Client: My nanobody is designed against an Lrp/AsnC family transcriptional regulator from a Candidatus Bathyarchaeota archaeon.

The target sequence is: MIEAYVLLRIKPGQDRSVFRKVKKLKRVTEMDTVYGEYDLLIKVQVETMEDLDSFIFDTVRAIKGVERSTTLITIEPPVEGKGR

The starting design is: EVQLVESGGGLVEAGGSLRLSCVASGLTDSIQGMAWFRQVPGQEREFVSHIRWSDGSTYYADSVKGRFTISRDNAKNAMYLQMNELKPDDTAVYYCAAATYVIRWNFHPGLYNFWGQGTQVTVSS

Co-folded model of the target and the binder:
Amino acid sequence: MIEAYVLLRIKPGQDRSVFRKVKKLKRVTEMDTVYGEYDLLIKVQVETMEDLDSFIFDTVRAIKGVERSTTLITIEPPVEGKGR
Amino acid sequence: EVQLVESGGGLVEAGGSLRLSCVASGLTDSIQGMAWFRQVPGQEREFVSHIRWSDGSTYYADSVKGRFTISRDNAKNAMYLQMNELKPDDTAVYYCAAATYVIRWNFHPGLYNFWGQGTQVTVSS
Repeated sequence: MIEAYVLLRIKPGQDRSVFRKVKKLKRVTEMDTVYGEYDLLIKVQVETMEDLDSFIFDTVRAIKGVERSTTLITIEPPVEGKGR
Repeated sequence: EVQLVESGGGLVEAGGSLRLSCVASGLTDSIQGMAWFRQVPGQEREFVSHIRWSDGSTYYADSVKGRFTISRDNAKNAMYLQMNELKPDDTAVYYCAAATYVIRWNFHPGLYNFWGQGTQVTVSS
């Protein structure tokens, strides 16, 4: 299971349309608006890197009004010694 | 599909209290958070309170902190808003809303998937 954060820049005036489409995406587990260079932060959960690539390029970046996206793949931190 | 039904609104004098209820039905297992918003005619919906469904974390607009308390009953798929020390400025239509993903920081109305029909709260001076 792979988790990633995706930052979306949305074309001015298209926030509502993009929000409407993104909130229907079942792989999205978290969503927040942000300020700055980007407008929307989503967290996605997929099974494989191939699924992530397909989701970003075929689904997210295909949404009209999404001008730019940046994907940050999370890495599970090392597990400290358990039961020691 | 989730349906939300609010109840508990009404007329109350300043300083009084009301308790709003929101009952969810349908595919309620998909809910990750629920919220109250309020709206005065001619204005945008204003965030009031949010509760994260998984751990019960609560969030409040500054204008209602200390006066309003959001809570839930998972067994009944219900959310409540206890409103104390009501002021005329609290007069609005109150809406229940639900989201199928976690919202952590900015409880923007555009992020919620399902909405109730609203219940009127009127606070007289």

How does it sit?

Consultant: Every structure and outcome here is computed, with no binding measurements behind it. Numbering runs sequentially along each chain, without an antibody scheme.

The binder's CDR3 loop lies along the target's strand from Thr29 to Thr33. Binder Tyr101 rests against target Lys23 and Thr29 through Met31, while Val102 pairs its backbone with that strand. Binder Arg104 forms a salt bridge with target Glu30, and residues 104 to 106 hydrogen-bond through their backbones to target Asp32. Binder His108 and Leu111 add packing, and Gly110, Tyr112 and Asn113 hydrogen-bond to Lys23 on a target helix.

Client: The first trial puts serine in place of the binder's Asp29 and leucine in place of Trp105. What happens?

Consultant: The pair is predicted to bind more weakly. Position 29, in CDR1, has no lasting target contact either way. Tryptophan lay against target Asp32 and made a backbone hydrogen bond to it, whereas leucine only grazes it here. That may contribute, but the two changes aren't separated. The start remains the working design.

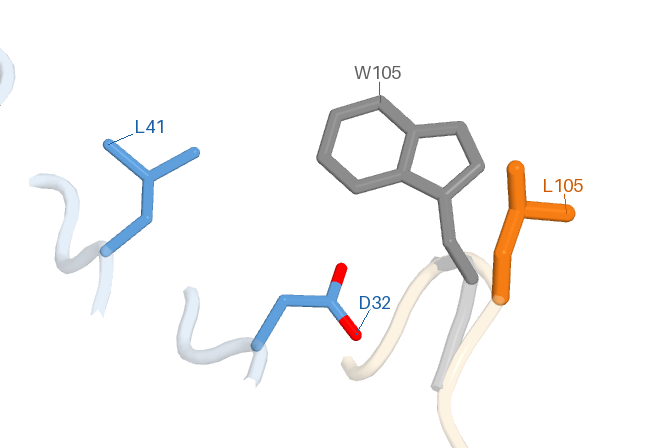
Leucine in place of Trp105 near target Asp32 and Leu41, with the old side chain gray, the new one orange and target residues blue. These views use one predicted model apiece and draw its polar contacts as dashes; the text counts only contacts that most of the models share.

Client: What about isoleucine in place of Tyr101, threonine in place of Ile103, glutamine in place of Leu111 and asparagine in place of Tyr112?

Consultant: That is a large predicted loss, with no reliable placement on the target, so new contacts can't be read. Binder Leu111 lay against target Met31 through Thr33. Making it polar while removing two aromatic rings may strip away too much nonpolar surface.

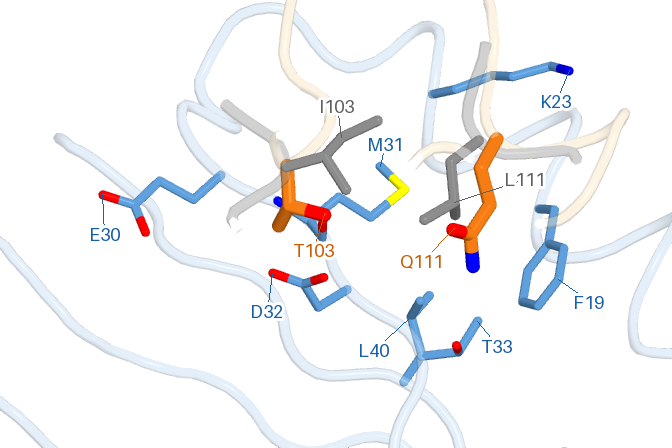
Glutamine in place of Leu111 and threonine in place of Ile103, overlaid on the earlier pose near target Phe19 and Met31.

Client: And tyrosine in place of Asn106, with aspartate in place of Tyr112?

Consultant: Predicted affinity is far lower, and the binding position becomes uncertain. The small amide of binder Asn106 hydrogen-bonded to the backbone of target Thr33, a geometry that a bulky tyrosine is unlikely to copy. The new charge at 112 could also matter.

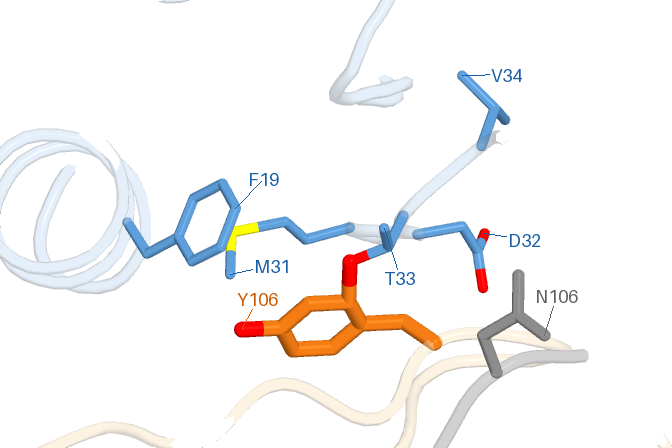
Tyrosine in place of Asn106, near target Asp32, Thr33 and Val34.

Client: How about serine in place of Thr100, arginine in place of Tyr101, lysine in place of Arg104 and isoleucine in place of Asn106?

Consultant: This variant is far inferior by the score and has no dependable pose. Lysine keeps the charge that paired with target Glu30 but has less reach, and isoleucine's side chain cannot hydrogen-bond to target Thr33. Neither can be singled out among four changes.

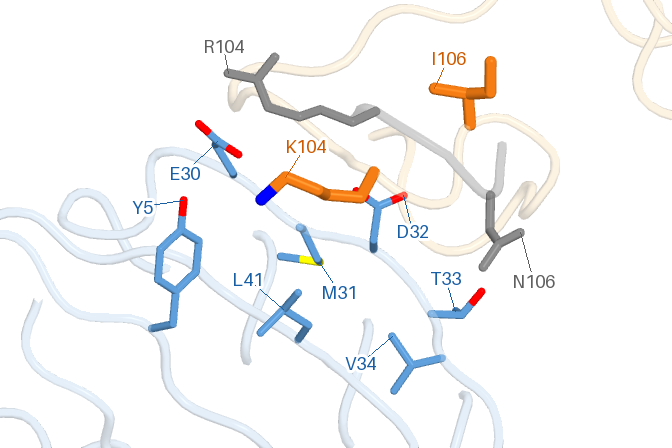
Lysine in place of Arg104 and isoleucine in place of Asn106, overlaid on the earlier pose near target Glu30 through Val34.

Client: Suppose we put leucine in place of Tyr101, phenylalanine in place of Asn106, valine in place of Gly110 and serine in place of Leu111.

Consultant: Those changes are expected to reduce affinity sharply, and the model can't settle on a complex. Binder positions 101 and 111 both touched target Met31, and both shrink. Valine also restricts the backbone where glycine bonded to target Lys23, which may add strain.

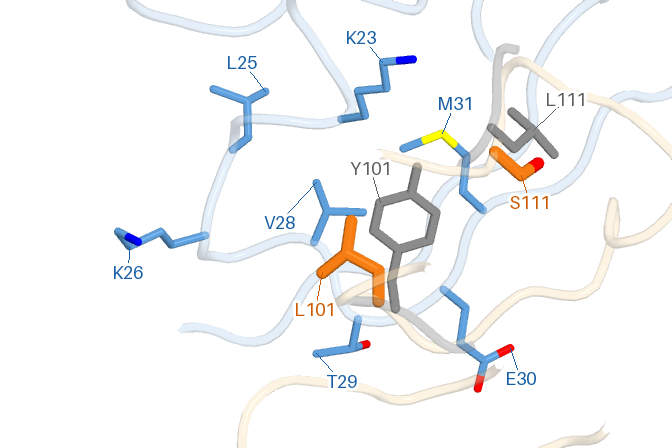
Leucine in place of Tyr101 and serine in place of Leu111, overlaid on the earlier pose near target Lys23 and Met31.

Client: What does histidine in place of Val102 do, alongside glutamine in place of Gly110?

Consultant: It gives a predicted loss. Histidine preserves the backbone pairing with target Thr29 and Met31. Glutamine keeps the bond to target Lys23 and adds contact with Arg16 and Phe19, but binder Leu111 comes away from target Asp32 and Thr33. The contacts don't clearly explain the result, and touching more residues need not help.

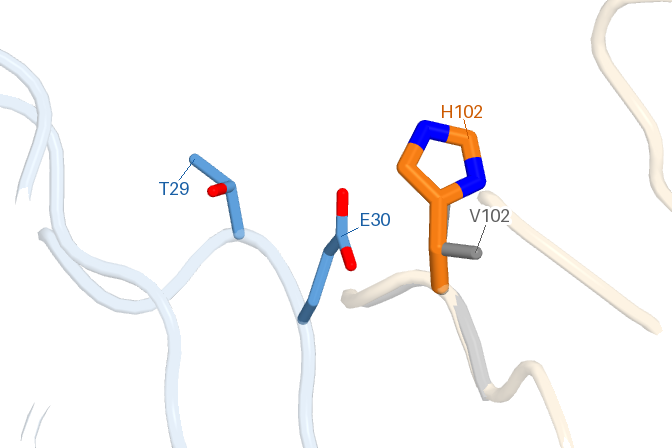
Histidine in place of Val102, beside target Thr29 and Glu30.

Client: What of phenylalanine in place of Arg104 and phenylalanine in place of Tyr112?

Consultant: The design is predicted to bind much more weakly, with no trustworthy pose. Binder Tyr112 bonded to target Lys23 through its backbone, which phenylalanine retains. Losing the positive partner for target Glu30 therefore seems the likelier cause.

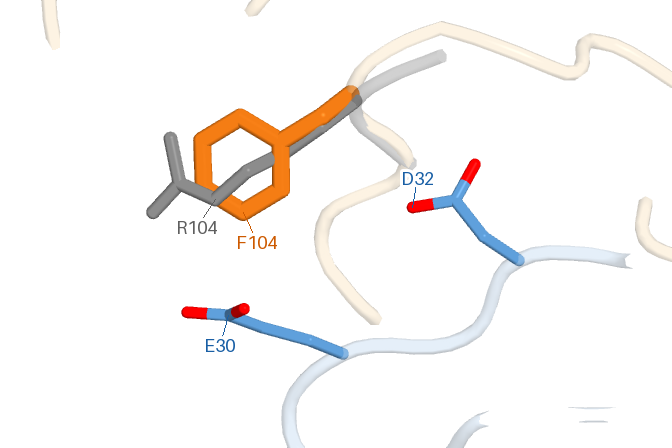
Phenylalanine in place of Arg104, near target Glu30 and Asp32.

Client: Take histidine in place of Tyr101, arginine in place of Ile103, serine in place of Asn106 and serine in place of His108.

Consultant: A large predicted loss results, and the docking is unresolved. The serines shorten binder side chains that reached target Thr33 and, from 108, Phe19. Arginine also brings a charge where isoleucine brushed target Met31. Any of these could contribute.

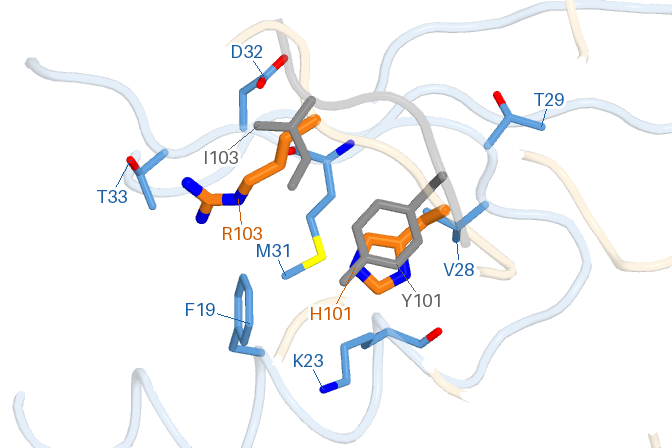
Histidine in place of Tyr101 and arginine in place of Ile103, near target Phe19, Lys23 and Met31.

Client: And serine in place of Thr100 with methionine in place of Arg104?

Consultant: Predicted affinity is much lower, without a credible placement. Binder Thr100 only skimmed target Lys23, so suspicion falls on 104. Methionine is long and flexible like arginine, but offers no charge to the target's acidic Glu30.

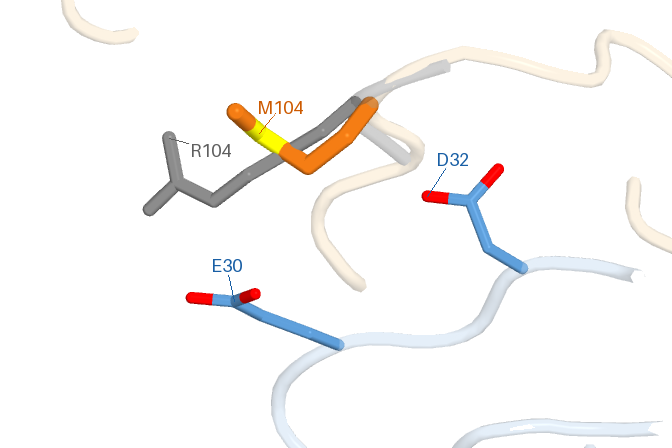
Methionine in place of Arg104, near target Glu30 and Asp32.

Client: How about valine in place of Trp53, arginine in place of Ser57, leucine in place of Trp105 and isoleucine in place of His108?

Consultant: This combination is predicted to bind more tightly and becomes the working design. Binder positions 53 and 57, in CDR2, make no sustained target contact. Leucine at 105 now keeps tryptophan's contacts with target Asp32, and binder Asn106 gains a hydrogen bond to target Thr33. However, isoleucine touches target Phe19 and Thr33 more lightly than histidine did, and binder Leu111 loses target Asp32 and Thr33.

The added bond may help, but no single change earns the credit. The same leucine appeared in the first trial's predicted loss, so its company seems to matter.

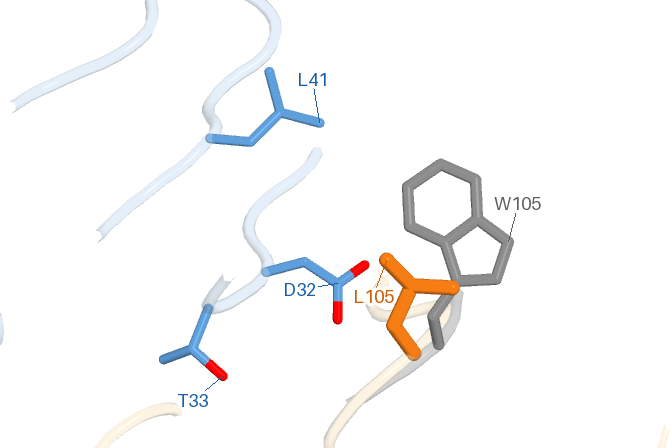
Leucine in place of Trp105, near target Asp32, Thr33 and Leu41.

Client: From there, what about aspartate in place of Tyr101, arginine in place of Ile103, lysine in place of Arg104 and tryptophan in place of Ile108?

Consultant: That is far inferior by the score, and its orientation is unclear. Aspartate replaces a broad ring with a negative charge beside target Glu30, which may repel it. The binder's salt bridge to that same glutamate might also suffer with lysine.

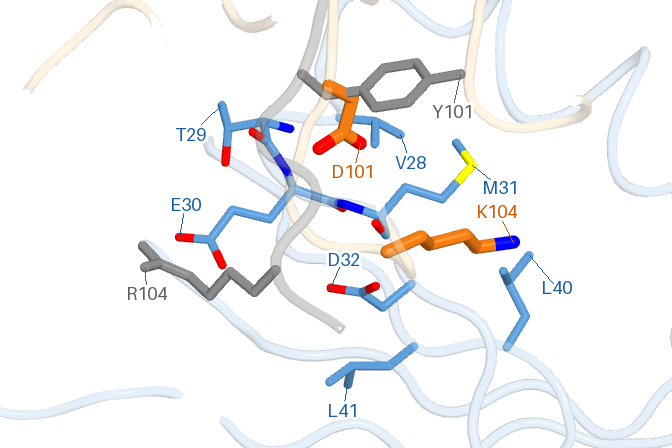
Aspartate in place of Tyr101 and lysine in place of Arg104, overlaid on the earlier pose near target Val28 through Asp32.

Client: And serine in place of Asn106, with threonine in place of Leu111?

Consultant: The pair is expected to reduce affinity greatly, leaving no convincing complex. Binder Asn106 bonded to both the backbone and side chain of target Thr33, and serine may be too short for that. Threonine also offers target Met31 less nonpolar surface than leucine.

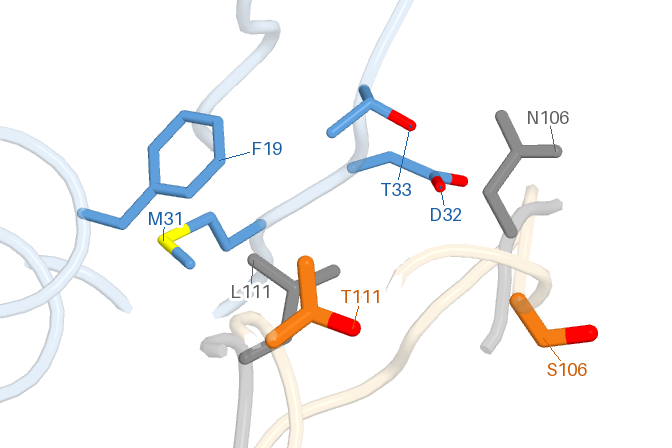
Serine in place of Asn106 and threonine in place of Leu111, near target Phe19, Met31 and Thr33.

Client: What follows from alanine in place of Ile103 and histidine in place of Arg104?

Consultant: A large predicted loss, with the pose in doubt. Histidine is shorter than arginine and mostly neutral, so probably a poor partner for target Glu30. Binder Ile103 made only glancing target contact, though it might support the loop's shape.

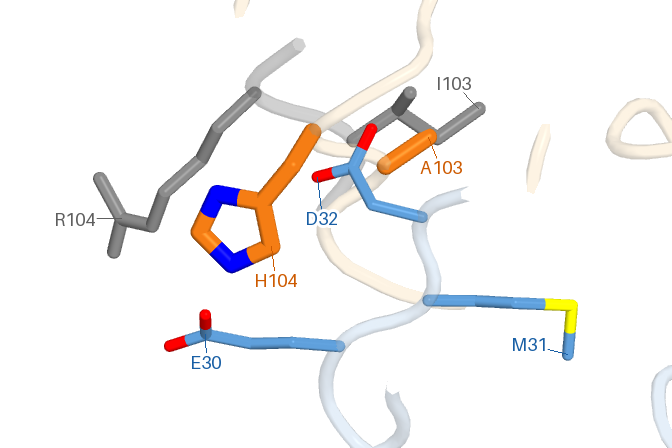
Histidine in place of Arg104 and alanine in place of Ile103, overlaid on the earlier pose near target Glu30 through Asp32.

Client: How does serine in place of Asn106 fare with threonine in place of Tyr112?

Consultant: It is predicted to bind far more weakly and cannot be placed reliably. Binder Leu111 is intact this time, which strengthens the suspicion that the asparagine's bonds to target Thr33 matter. Still, losing the ring at 112 could disturb the backbone that meets target Lys23.

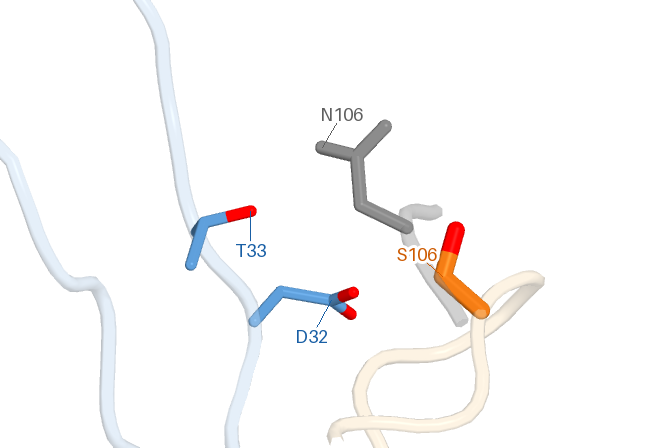
Serine in place of Asn106, overlaid on the earlier pose near target Asp32 and Thr33.

Client: And threonine in place of Asn106, with glycine in place of Leu111?

Consultant: Predicted affinity is again far lower, and no firm pose emerges. Threonine's hydroxyl may not substitute for an amide at target Thr33. Glycine removes the side chain that met target Met31 and probably loosens the loop.

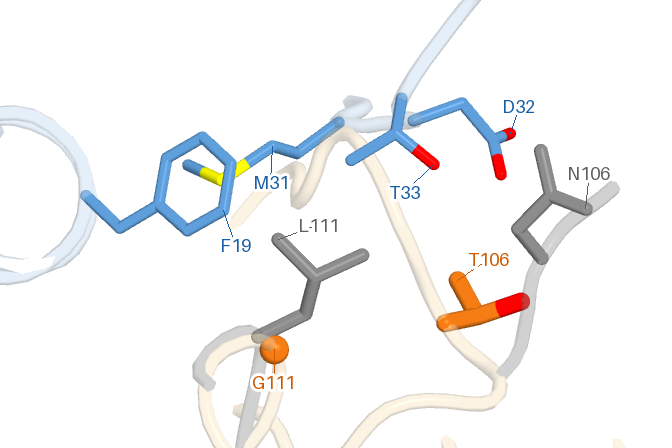
Threonine in place of Asn106 and glycine in place of Leu111, overlaid on the earlier pose near target Phe19, Met31 and Thr33.

Client: What about serine in place of the binder's Gly33 and aspartate in place of Pro109?

Consultant: These are expected to enhance affinity and join the working design. Neither original residue held a target contact, and the CDR1 serine makes none. Aspartate, though, forms a salt bridge with Arg16 on the target's helix. Binder Ile108 and Leu111 settle against target Phe19, and binder Tyr101 reaches target Val28, while binder Asn106 loses its backbone bond to target Asp32. The charge pairing is a plausible cause, although it isn't isolated.

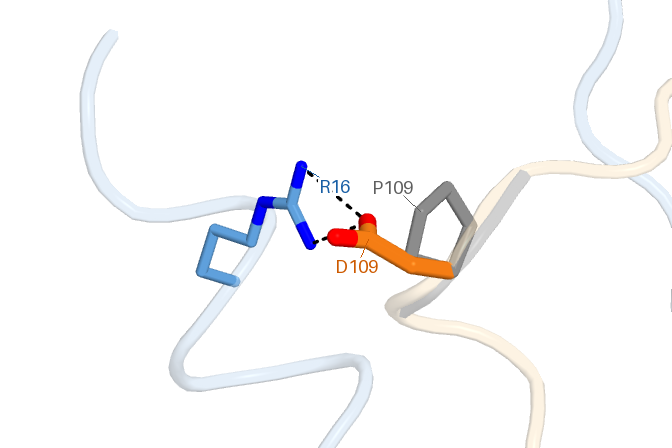
Aspartate in place of Pro109, beside target Arg16.

Client: Then asparagine in place of Thr100, methionine in place of Ile103, histidine in place of Asp109 and lysine in place of Gly110?

Consultant: The variant is much inferior by the score, with no well-defined pose. Histidine removes the negative partner of target Arg16, and lysine adds positive charge near target Arg16 and Lys23. Repulsion is a reasonable guess, but the other two changes may contribute.

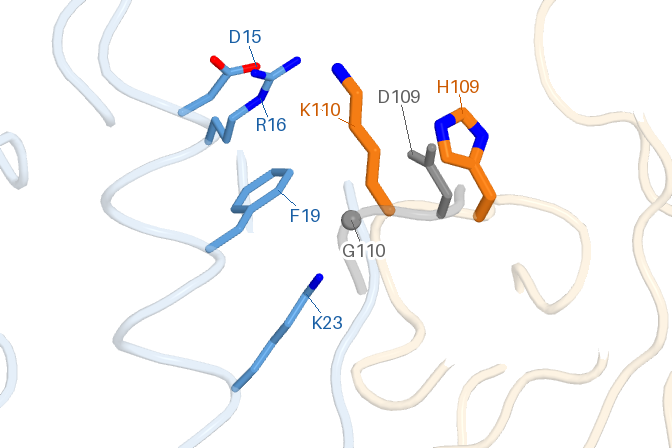
Lysine in place of Gly110 and histidine in place of Asp109, near target Asp15, Arg16, Phe19 and Lys23.

Client: And leucine in place of Arg52, with phenylalanine in place of Tyr101?

Consultant: That brings a predicted gain, and both changes are kept. Binder position 52, in CDR2, has no persistent target contact. Phenylalanine retains tyrosine's contacts with target Lys23 and Val28 through Met31, suggesting that the ring suffices without its hydroxyl. Binder Leu111 loses a contact with target Thr33, so the contacts alone don't explain the improvement.

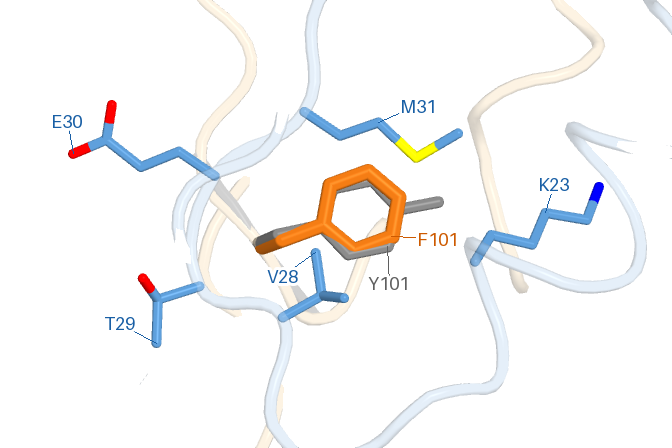
Phenylalanine in place of Tyr101, near target Lys23 and Val28 through Met31.

Client: Which design is best overall?

Consultant: The current working design, which is predicted to bind far more tightly than the start. Its interface is confidently modelled and again includes the backbone bond from binder Asn106 to target Asp32.

Its sequence is: EVQLVESGGGLVEAGGSLRLSCVASGLTDSIQSMAWFRQVPGQEREFVSHILVSDGRTYYADSVKGRFTISRDNAKNAMYLQMNELKPDDTAVYYCAAATFVIRLNFIDGLYNFWGQGTQVTVSS

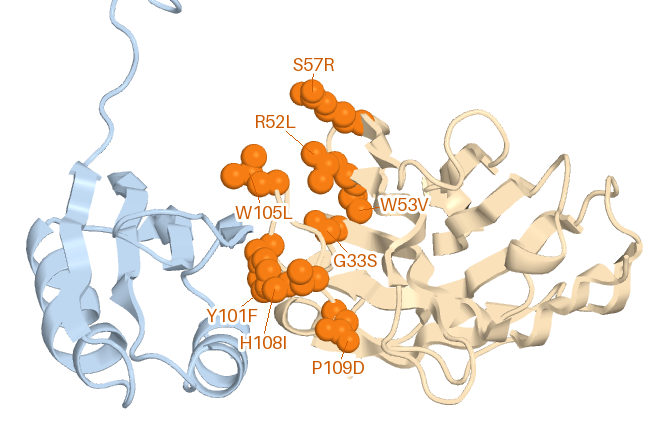
The whole final complex, with the target pale blue, the binder pale orange and side chains that differ from the start as orange spheres.

Client: So what does this target want from a binder?

Consultant: The predictions favor a CDR3 whose backbone bonds to the target's strand through 102 and 104 to 106, and to target Lys23 through 110 and 112. Side-chain preferences are inferences, since changes always came in groups.

They favor a phenylalanine or tyrosine ring at binder 101, and nonpolar Ile108 and Leu111 against target Phe19, with the leucine also covering target Met31. Among polar partners, they favor binder Arg104 for target Glu30, Asn106 for target Thr33 and Asp109 for target Arg16. Position 105 accommodates tryptophan or leucine, depending on context.

Avoid replacing binder Arg104 or Asn106, even with similar residues, shrinking Leu111 or making it polar, putting a charge at 101, or adding bulk or positive charge at 110. Every variant that altered binder Ile103 or Tyr112 also showed a large predicted loss, so both are best left alone.